Side-chain replacements in an antibody Fv directed at an ABM domain-containing protein

The target was an ABM domain-containing protein from Pseudomonadota, or possibly one domain of it: MQKLSIIRFKPKPECFDEFVAGITAFNGSKHRIFHLMRSGDELHAIVIRNSEILTQDAADGVNWLDGQRHLLQEFDAINRHTIALSGDLIHSTIE

The starting binder was an antibody Fv: VH: QVQLVQSGAEVKKPGASVKVSCKASGYTFTDDAINWMRQAPGQGLEWMGWISAKYRITTYADKFQGRVTFTLDTSISTAYMELSRLRSDDTAVYYCAREEYKNGNFIIDKWGQGTLVTVSS VL: DVVMTQSPLSLPVTLGQPASISCRSSQSLLNGLLLNVLHWYLQKPGQSPQLLIYLASKRAWGVPDRFSGSGSGTDFTLKISRVEAEDVGVYYCMQNLHIPATFGQGTKLEIK

Predicted starting complex, target first:
Amino acid sequence: MQKLSIIRFKPKPECFDEFVAGITAFNGSKHRIFHLMRSGDELHAIVIRNSEILTQDAADGVNWLDGQRHLLQEFDAINRHTIALSGDLIHSTIE
Amino acid sequence: QVQLVQSGAEVKKPGASVKVSCKASGYTFTDDAINWMRQAPGQGLEWMGWISAKYRITTYADKFQGRVTFTLDTSISTAYMELSRLRSDDTAVYYCAREEYKNGNFIIDKWGQGTLVTVSS
Amino acid sequence: DVVMTQSPLSLPVTLGQPASISCRSSQSLLNGLLLNVLHWYLQKPGQSPQLLIYLASKRAWGVPDRFSGSGSGTDFTLKISRVEAEDVGVYYCMQNLHIPATFGQGTKLEIK
């Protein structure tokens, strides 16, 4: 079973390129689908991962992210530096 | 070293109010929320709510809404919990605890020593 | 409110033997980051609670590696590989994903 996650970040404007470089490097050795999308002042990561790596992959990601918070703005008091949605991947079309 | 030091034990009559203090040290007081819990004698733990200075947000558990007030004095790094219209089943040890933002979540990691409030006629 | 149910409520254990405590939640504790927002605390006799395990499986600083947490969604387990005298106390699971935050009833661990 695969999960699809959409994780929103709001990098500080002066730190946007640094955060992109960091998240790209962190994900460069990972064996799962990873896309970045810029939407205005936000950066959205799209991750598709198999259930067998899910727990460790999520743990590794948030541990890495703890060291990057100085590059990010907070969305609000509850969400802080990330707004995330995850669900079951029920269909994918790939050529 | 993060520390939370609470005020001493209180004995109150039914209908009175009590105000428990919680002085924080070893971290930037305004960065992290303070949670309040209580534990009746021989019973488990019950969450009462939390307060954040940074975001000026206070949330009370429904059970205590209307009887409890959380405040902060940031100049002395101190949180307060006031419980009014006390009754005998409010007898408990009251705890404050720091909530750190970590791994994208809020983690209650350090607790005060507790303050016994006894309500008796 | 999310109900947290612990089993057993009383756990007598021989020194040096393993112990296991179950915690079940009435709702899933998996958040949007795919983390399980379930924590374990130990309250030793006469003391305030102390954090043992956060986010289901992560040991708090200074917690010995004989403590481990596992589980996902609604079913969670705390294990002690070899019980020591200092492990005596009441163990609580707690969730703070859903408001209000709620605790399990507690499991009293005793040396028999």
């Amino acid at each position: 079973m695969q999960k699809l996650s959409i994780i929103r970040f709001k990098p500080k404007p002066e730190c946007f390129d640094e955060f992109v470089a960091g998240i790209t490097a962190f994900n460069g050795s990972k064996h799962r689908i990873f896309h970045l999308m810029r939407s205005g002042d936000e950066l959205h990561a799209i991750v598709i991962r198999n259930s067998e790596i899910l727990t460790q992959d999520a743990a590794d990601g948030v541990n890495w992210l703890d060291g990057q918070r100085h590059l990010l703005q907070e969305f609000d008091a509850i969400n802080r530096h990330t707004i995330a949605l995850s669900g079951d991947l029920i269909h994918s079309t790939i050529e | 070293q993060v520390q939370l030091v609470q005020s001493g034990a209180e004995v109150k009559k039914p209908g009175a109010s009590v105000k428990v203090s919680c002085k924080a040290s070893g971290y930037t007081f305004t960065d992290d929320a303070i949670n309040w819990m209580r534990q009746a004698p021989g019973q488990g733990l019950e969450w009462m709510g939390w307060i954040s200075a940074k975001y000026r947000i206070t949330t009370y558990a429904d059970k205590f809404q209307g009887r409890v007030t959380f405040t902060l004095d940031t100049s002395i790094s101190t949180a307060y919990m006031e419980l009014s219209r006390l009754r005998s089943d409010d007898t408990a040890v009251y705890y404050c605890a720091r909530e750190e933002y970590k791994n994208g979540n809020f983690i209650i990691d350090k607790w005060g020593q507790g303050t016994l409030v006894t309500v008796s006629s | 409110d999310v109900v947290m149910t612990q089993s057993p409520l009383s756990l007598p254990v021989t020194l040096g033997q393993p112990a296991s405590i179950s915690c079940r939640s009435s709702q899933s504790l998996l958040n949007g980051l795919l983390l399980n927002v379930l924590h374990w605390y130990l309250q030793k006799p006469g003391q305030s609670p102390q954090l043992l395990i956060y986010l289901a499986s992560k040991r708090a600083w200074g917690v010995p590696d004989r403590f481990s947490g596992s589980g996902s969604g609604t079913d969670f387990t705390l294990k002690i590989s070899r019980v020591e005298a200092e492990d005596v106390g009441v163990y609580y699971c707690m969730q703070n994903l859903h408001i209000p935050a709620t605790f399990g009833q507690g499991t009293k661990l005793e040396i028999k």

The site comprised a helical stretch of the target (L54 to R69), a loop (E74 to T82) and strand residues including I7, A84 and S86. Binder residues are labelled heavy or light, and unlabelled residues belong to the target. Numbering is sequential along each chain and follows no antibody convention. All structures and outcomes were computed, and none was tested experimentally. Each round was compared with its parent, the best design up to that point.

1. The first round combined heavy F106I + light L33F. Heavy F106 had rested against I78 and R80, and light L33 against I7 and A84. Relative to the parent, the pair was predicted to be detrimental to binding. Light F33 additionally reached V62 and T82, but heavy I106 only grazed the target loop, and light K58 lost its hydrogen bond to N63. Reduced loop packing may have outweighed the gain.

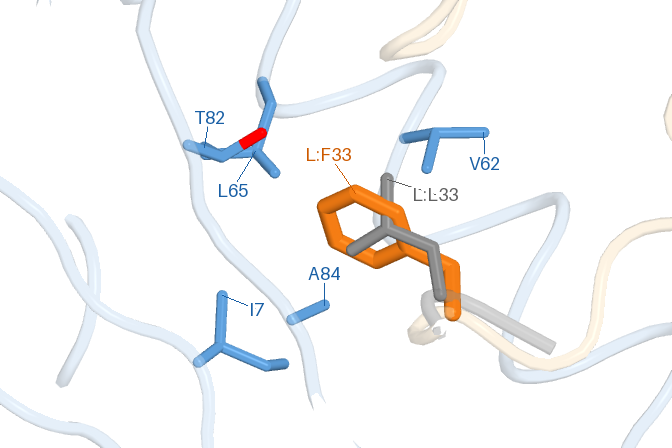
Light L33F, with the old side chain gray, the new one orange, and target I7, V62, T82 and A84 blue. In every panel, a dashed line is a polar contact in that particular model; the text follows the consensus of the predictions, so the two can differ.

2. Heavy K54Y + light L34T replaced a lysine salt-bridged to E74 and a leucine lying against L54 and S86. As modeled, they appeared to impair binding severely. No reliable pose emerged, so loss of the charge pair or of hydrophobic packing remained conjecture.

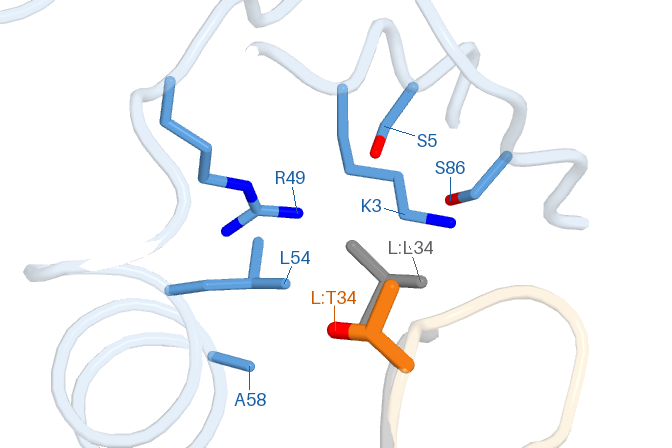
Light L34T laid onto the parent's pose, near target K3, L54 and S86.

3. In heavy I57V + N103R + G104E, the original isoleucine had brushed A77 and the glycine D66, while the asparagine had touched V62 and hydrogen-bonded to N63 and D66. With these replacements introduced, predicted affinity rose, and the variant became the parent. Heavy R103 kept those partners and formed a salt bridge with D66. Heavy E104 paired with R69, hydrogen-bonded to T82 and lay against V62 and L65. Matching the helix's charges probably outweighed placing the glutamate near D66 and losing the light K58 bond to N63.

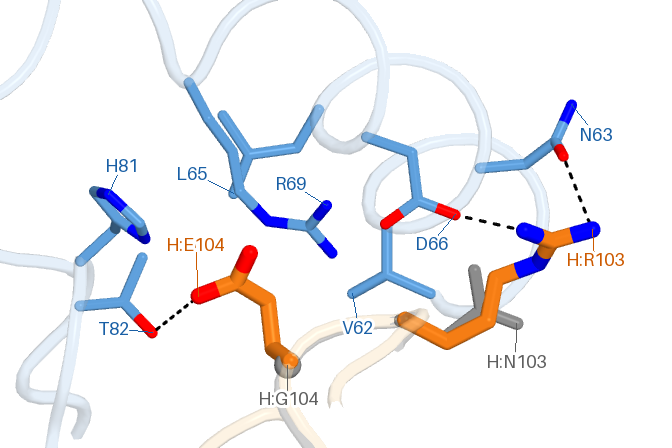
Heavy N103R + G104E with target V62, N63, D66, R69 and T82.

4. Heavy Y101Q + E104L removed a ring resting against R69 and R80, along with the carboxylate paired with R69. Our model estimated that this greatly diminished binding. The complex could not be placed with confidence, but leucine can form neither the salt bridge nor the T82 hydrogen bond, and the missing ring may also have mattered.

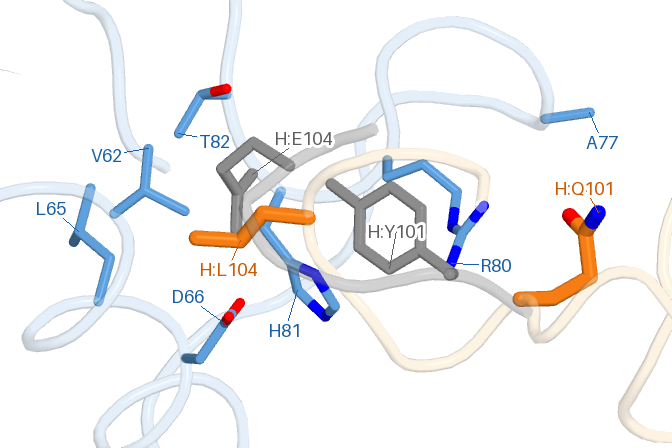
Heavy Y101Q + E104L with target V62, L65, R80 and T82.

5. Heavy E104D + light L33T shortened the acid that engaged R69 and put a polar residue where leucine had met I7 and A84. The combination was predicted to be highly detrimental to binding. Its pose was uncertain, leaving shorter reach and poorer hydrophobic coverage as possible causes.

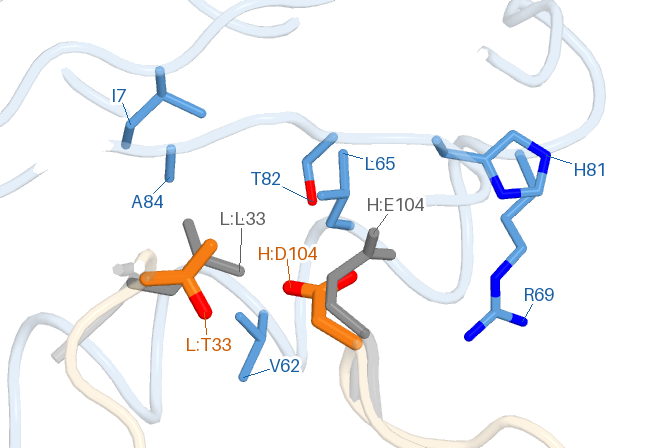
Heavy E104D + light L33T laid onto the parent's pose, near target I7, R69, T82 and A84.

6. Heavy R103N + light L34G exchanged the arginine paired with D66 and removed a side chain touching K3, L54 and S86. In the model, binding appeared greatly impaired. No dependable contacts were obtained. The lost charge, or an emptied hydrophobic contact in a more flexible loop, could have been responsible.

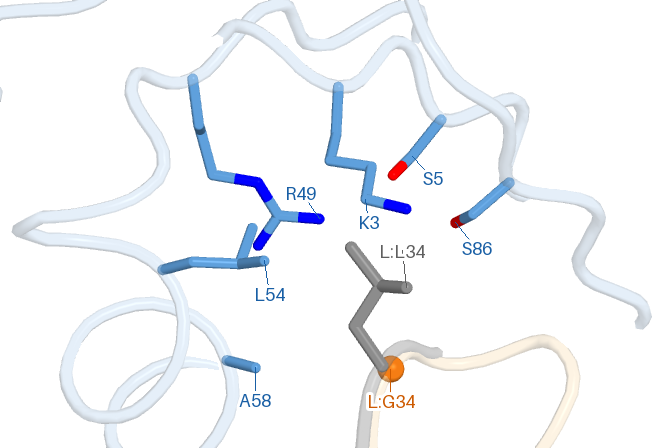
Light L34G laid onto the parent's pose, near target K3, L54, A58 and S86.

7. Next came heavy Y55S + heavy F106P + light L33I. The tyrosine had hydrogen-bonded to E74 and R80, the phenylalanine had covered I78 and R80, and the leucine had met I7 and A84. With all three introduced, computed affinity fell sharply. The binding geometry was unresolved, although stripping aromatic rings from beside the target loop was a plausible cost, as was proline's constraint on the backbone.

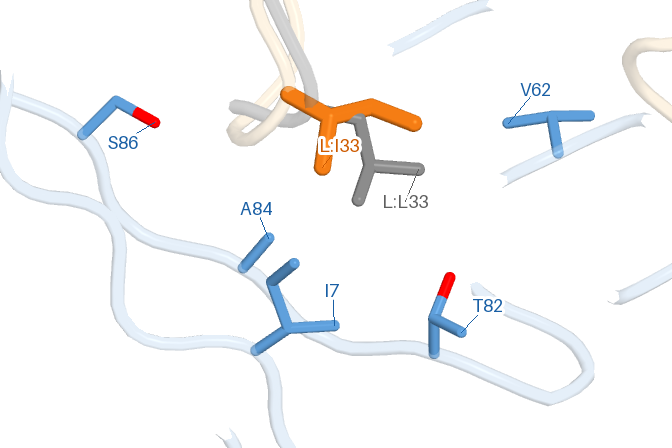
Light L33I with target I7, V62, T82 and A84.

8. Heavy R103N + heavy E104G + light L97V reverted the residues paired with D66 and R69 and altered a leucine with no steady contact. Our model estimated that binding was much diminished. Heavy N103 still hydrogen-bonded to N63 and D66, but the salt bridges to the helix vanished, heavy G104 scarcely reached the target, and heavy Y55 lost its bond to R80. Since heavy V57 remained, this suggested that the charged pair underlay the gain in round 3, although light L97V was not tested alone.

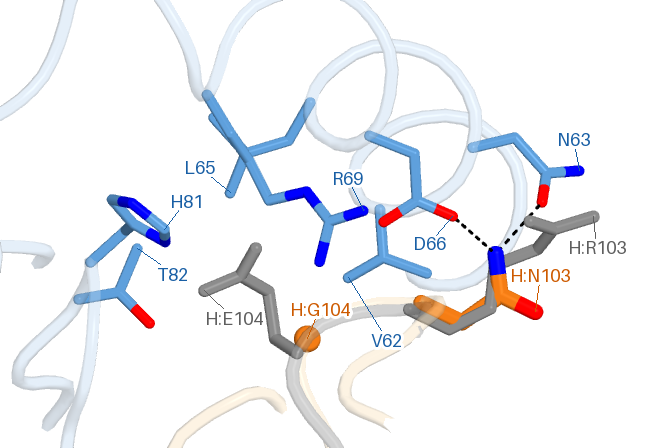
Heavy R103N + E104G with target N63, D66, R69 and T82.

9. Heavy Y101R + light L35Y replaced the tyrosine against R69 and R80 and the leucine against A58 and V62. Relative to the parent, this was predicted to be very detrimental to binding. No trustworthy pose was found. An arginine among target arginines may have been repelled, and the new tyrosine may have crowded the helix.

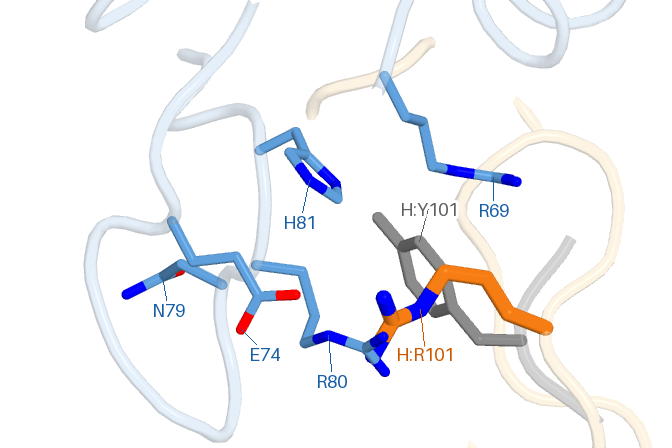
Heavy Y101R laid onto the parent's pose, near target R69, E74 and R80.

10. Heavy F106V + light L30F + light L33F changed, respectively, the ring against I78 and R80, a residue without lasting contact, and the leucine against I7 and A84. The modeled variant appeared to bind far more weakly. Its placement was unreliable, but, as in round 1, a smaller aliphatic residue at heavy 106 may have left the target loop poorly covered.

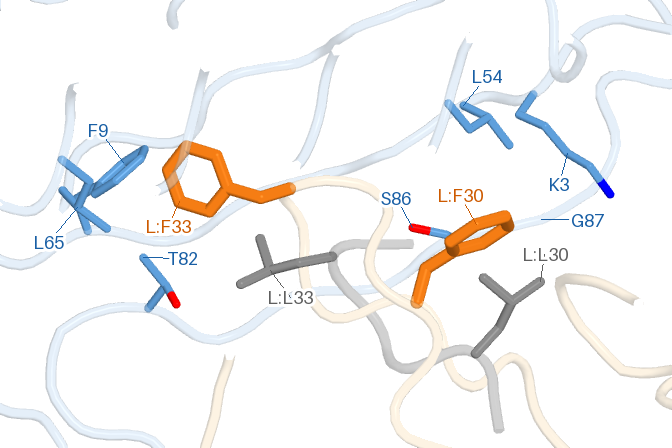
Light L30F + L33F with target K3, F9, L54, L65, T82 and S86.

11. Heavy E104D + light G32A altered the glutamate contacting V62, L65, R69 and T82, and a glycine whose backbone bonded to S86. With both introduced, predicted affinity fell. The aspartate kept the salt bridge and the T82 bond but no longer reached L65. The alanine kept the S86 bond and touched A84, while heavy Y101 gained a bond to R69. The contacts did not clearly explain the decline, though lost L65 packing or strain at the former glycine could have contributed.

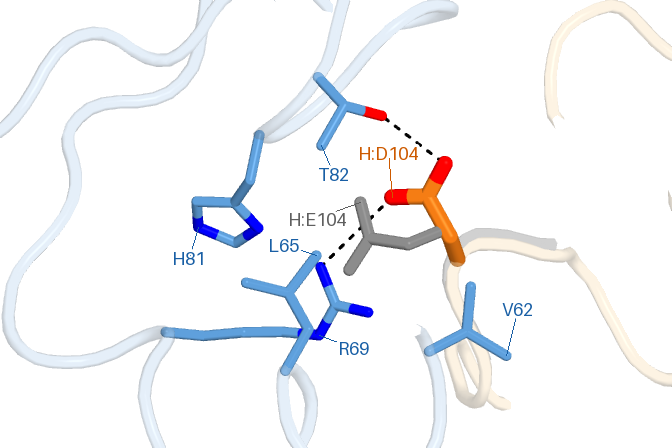
Heavy E104D with target V62, L65, R69 and T82.

12. Heavy F106W + light L33Y enlarged the residues facing I78 and R80 on the loop and I7 and A84 on the strands. Our model estimated that the pair boosted binding, and it was carried forward. The tryptophan stayed against R80 and hydrogen-bonded to the backbone of A77 and I78. The tyrosine covered I7, V62 and A84 and bonded to T82. Heavy Y55 released R80, which bonded to the heavy D31 backbone, and heavy Y101 bonded to the N79 backbone. Rings bearing hydrogen-bond donors probably suited these partly polar surfaces, though neither replacement was isolated.

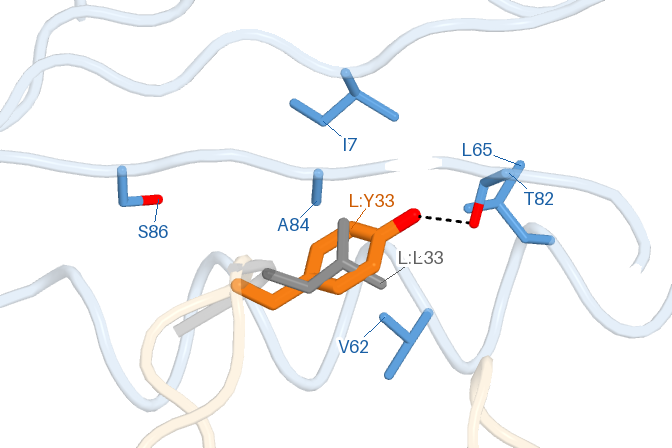
Light L33Y with target I7, V62, T82 and A84.

13. Heavy A53S + light L34G changed an alanine with no stable target contact and the leucine against K3, L54 and S86. Relative to the new parent, this was predicted to be strongly detrimental to binding. No convincing pose resulted. Together with rounds 2 and 6, the outcome implicated loss of the leucine's packing.

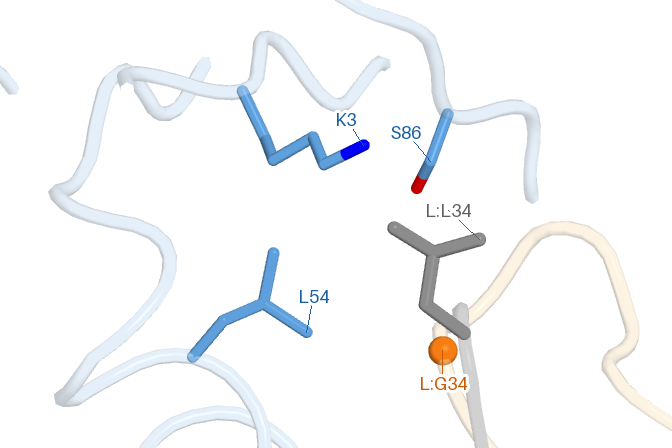
Light L34G laid onto the parent's pose, near target K3, L54 and S86.

14. Light N36S + K58N replaced residues that had no persistent contact with the target in the parent. As modeled, they appeared to enhance binding, and the variant became the parent. Neither new residue engaged the target, and heavy K54 merely lost some packing against E74, so the contacts did not explain the gain.

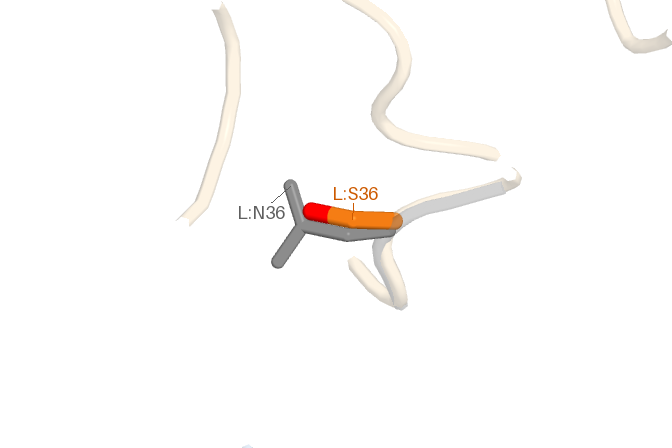
Light N36S, with no target residue near enough to be drawn.

15. Heavy K102E + R103N + E104G reversed the charge of a lysine that skirted D66 and R69 and removed the side chains salt-bridged to them. With these introduced, computed affinity fell steeply, and the parent was retained. The pose was indeterminate, but lost charge pairing was again a likely cause, perhaps compounded by a new acid near D66.

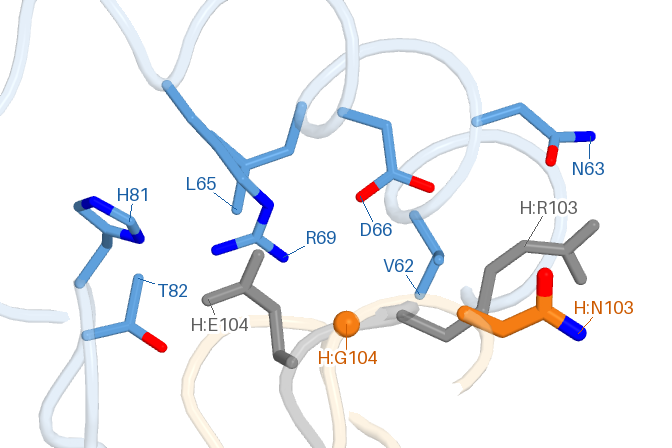
Heavy R103N + E104G with target V62, D66, R69 and T82.

The best design came from round 14 and was predicted to bind far better than the start. It carried heavy I57V + N103R + G104E + F106W and light L33Y + N36S + K58N.

Its sequence was: VH: QVQLVQSGAEVKKPGASVKVSCKASGYTFTDDAINWMRQAPGQGLEWMGWISAKYRVTTYADKFQGRVTFTLDTSISTAYMELSRLRSDDTAVYYCAREEYKRENWIIDKWGQGTLVTVSS VL: DVVMTQSPLSLPVTLGQPASISCRSSQSLLNGYLLSVLHWYLQKPGQSPQLLIYLASNRAWGVPDRFSGSGSGTDFTLKISRVEAEDVGVYYCMQNLHIPATFGQGTKLEIK

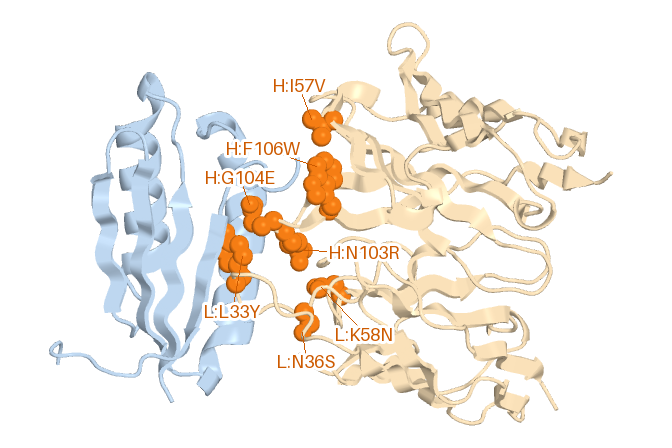
The final complex, with the target pale blue, the binder pale orange and side chains differing from the start as orange spheres.

Overall, the predictions favored complementary charges along the target helix: arginine at heavy 103 for D66, and glutamate at heavy 104, long enough to reach both R69 and L65. Against the target loop they favored aromatic hydrogen-bond donors (heavy Y55, Y101 and W106), with heavy W50 covering A77 and I78 and heavy K54 pairing with E74. On the light chain they favored glycine at 32, tyrosine at 33 to cover I7 and A84 while bonding to T82, and leucines at 34 and 35 against the helical stretch. They disfavored small or nonaromatic residues at heavy 106, a shortened or neutral heavy 104, removal of the heavy 101 ring and truncation of light 34. Because every round combined replacements, these single-position preferences remained inferences.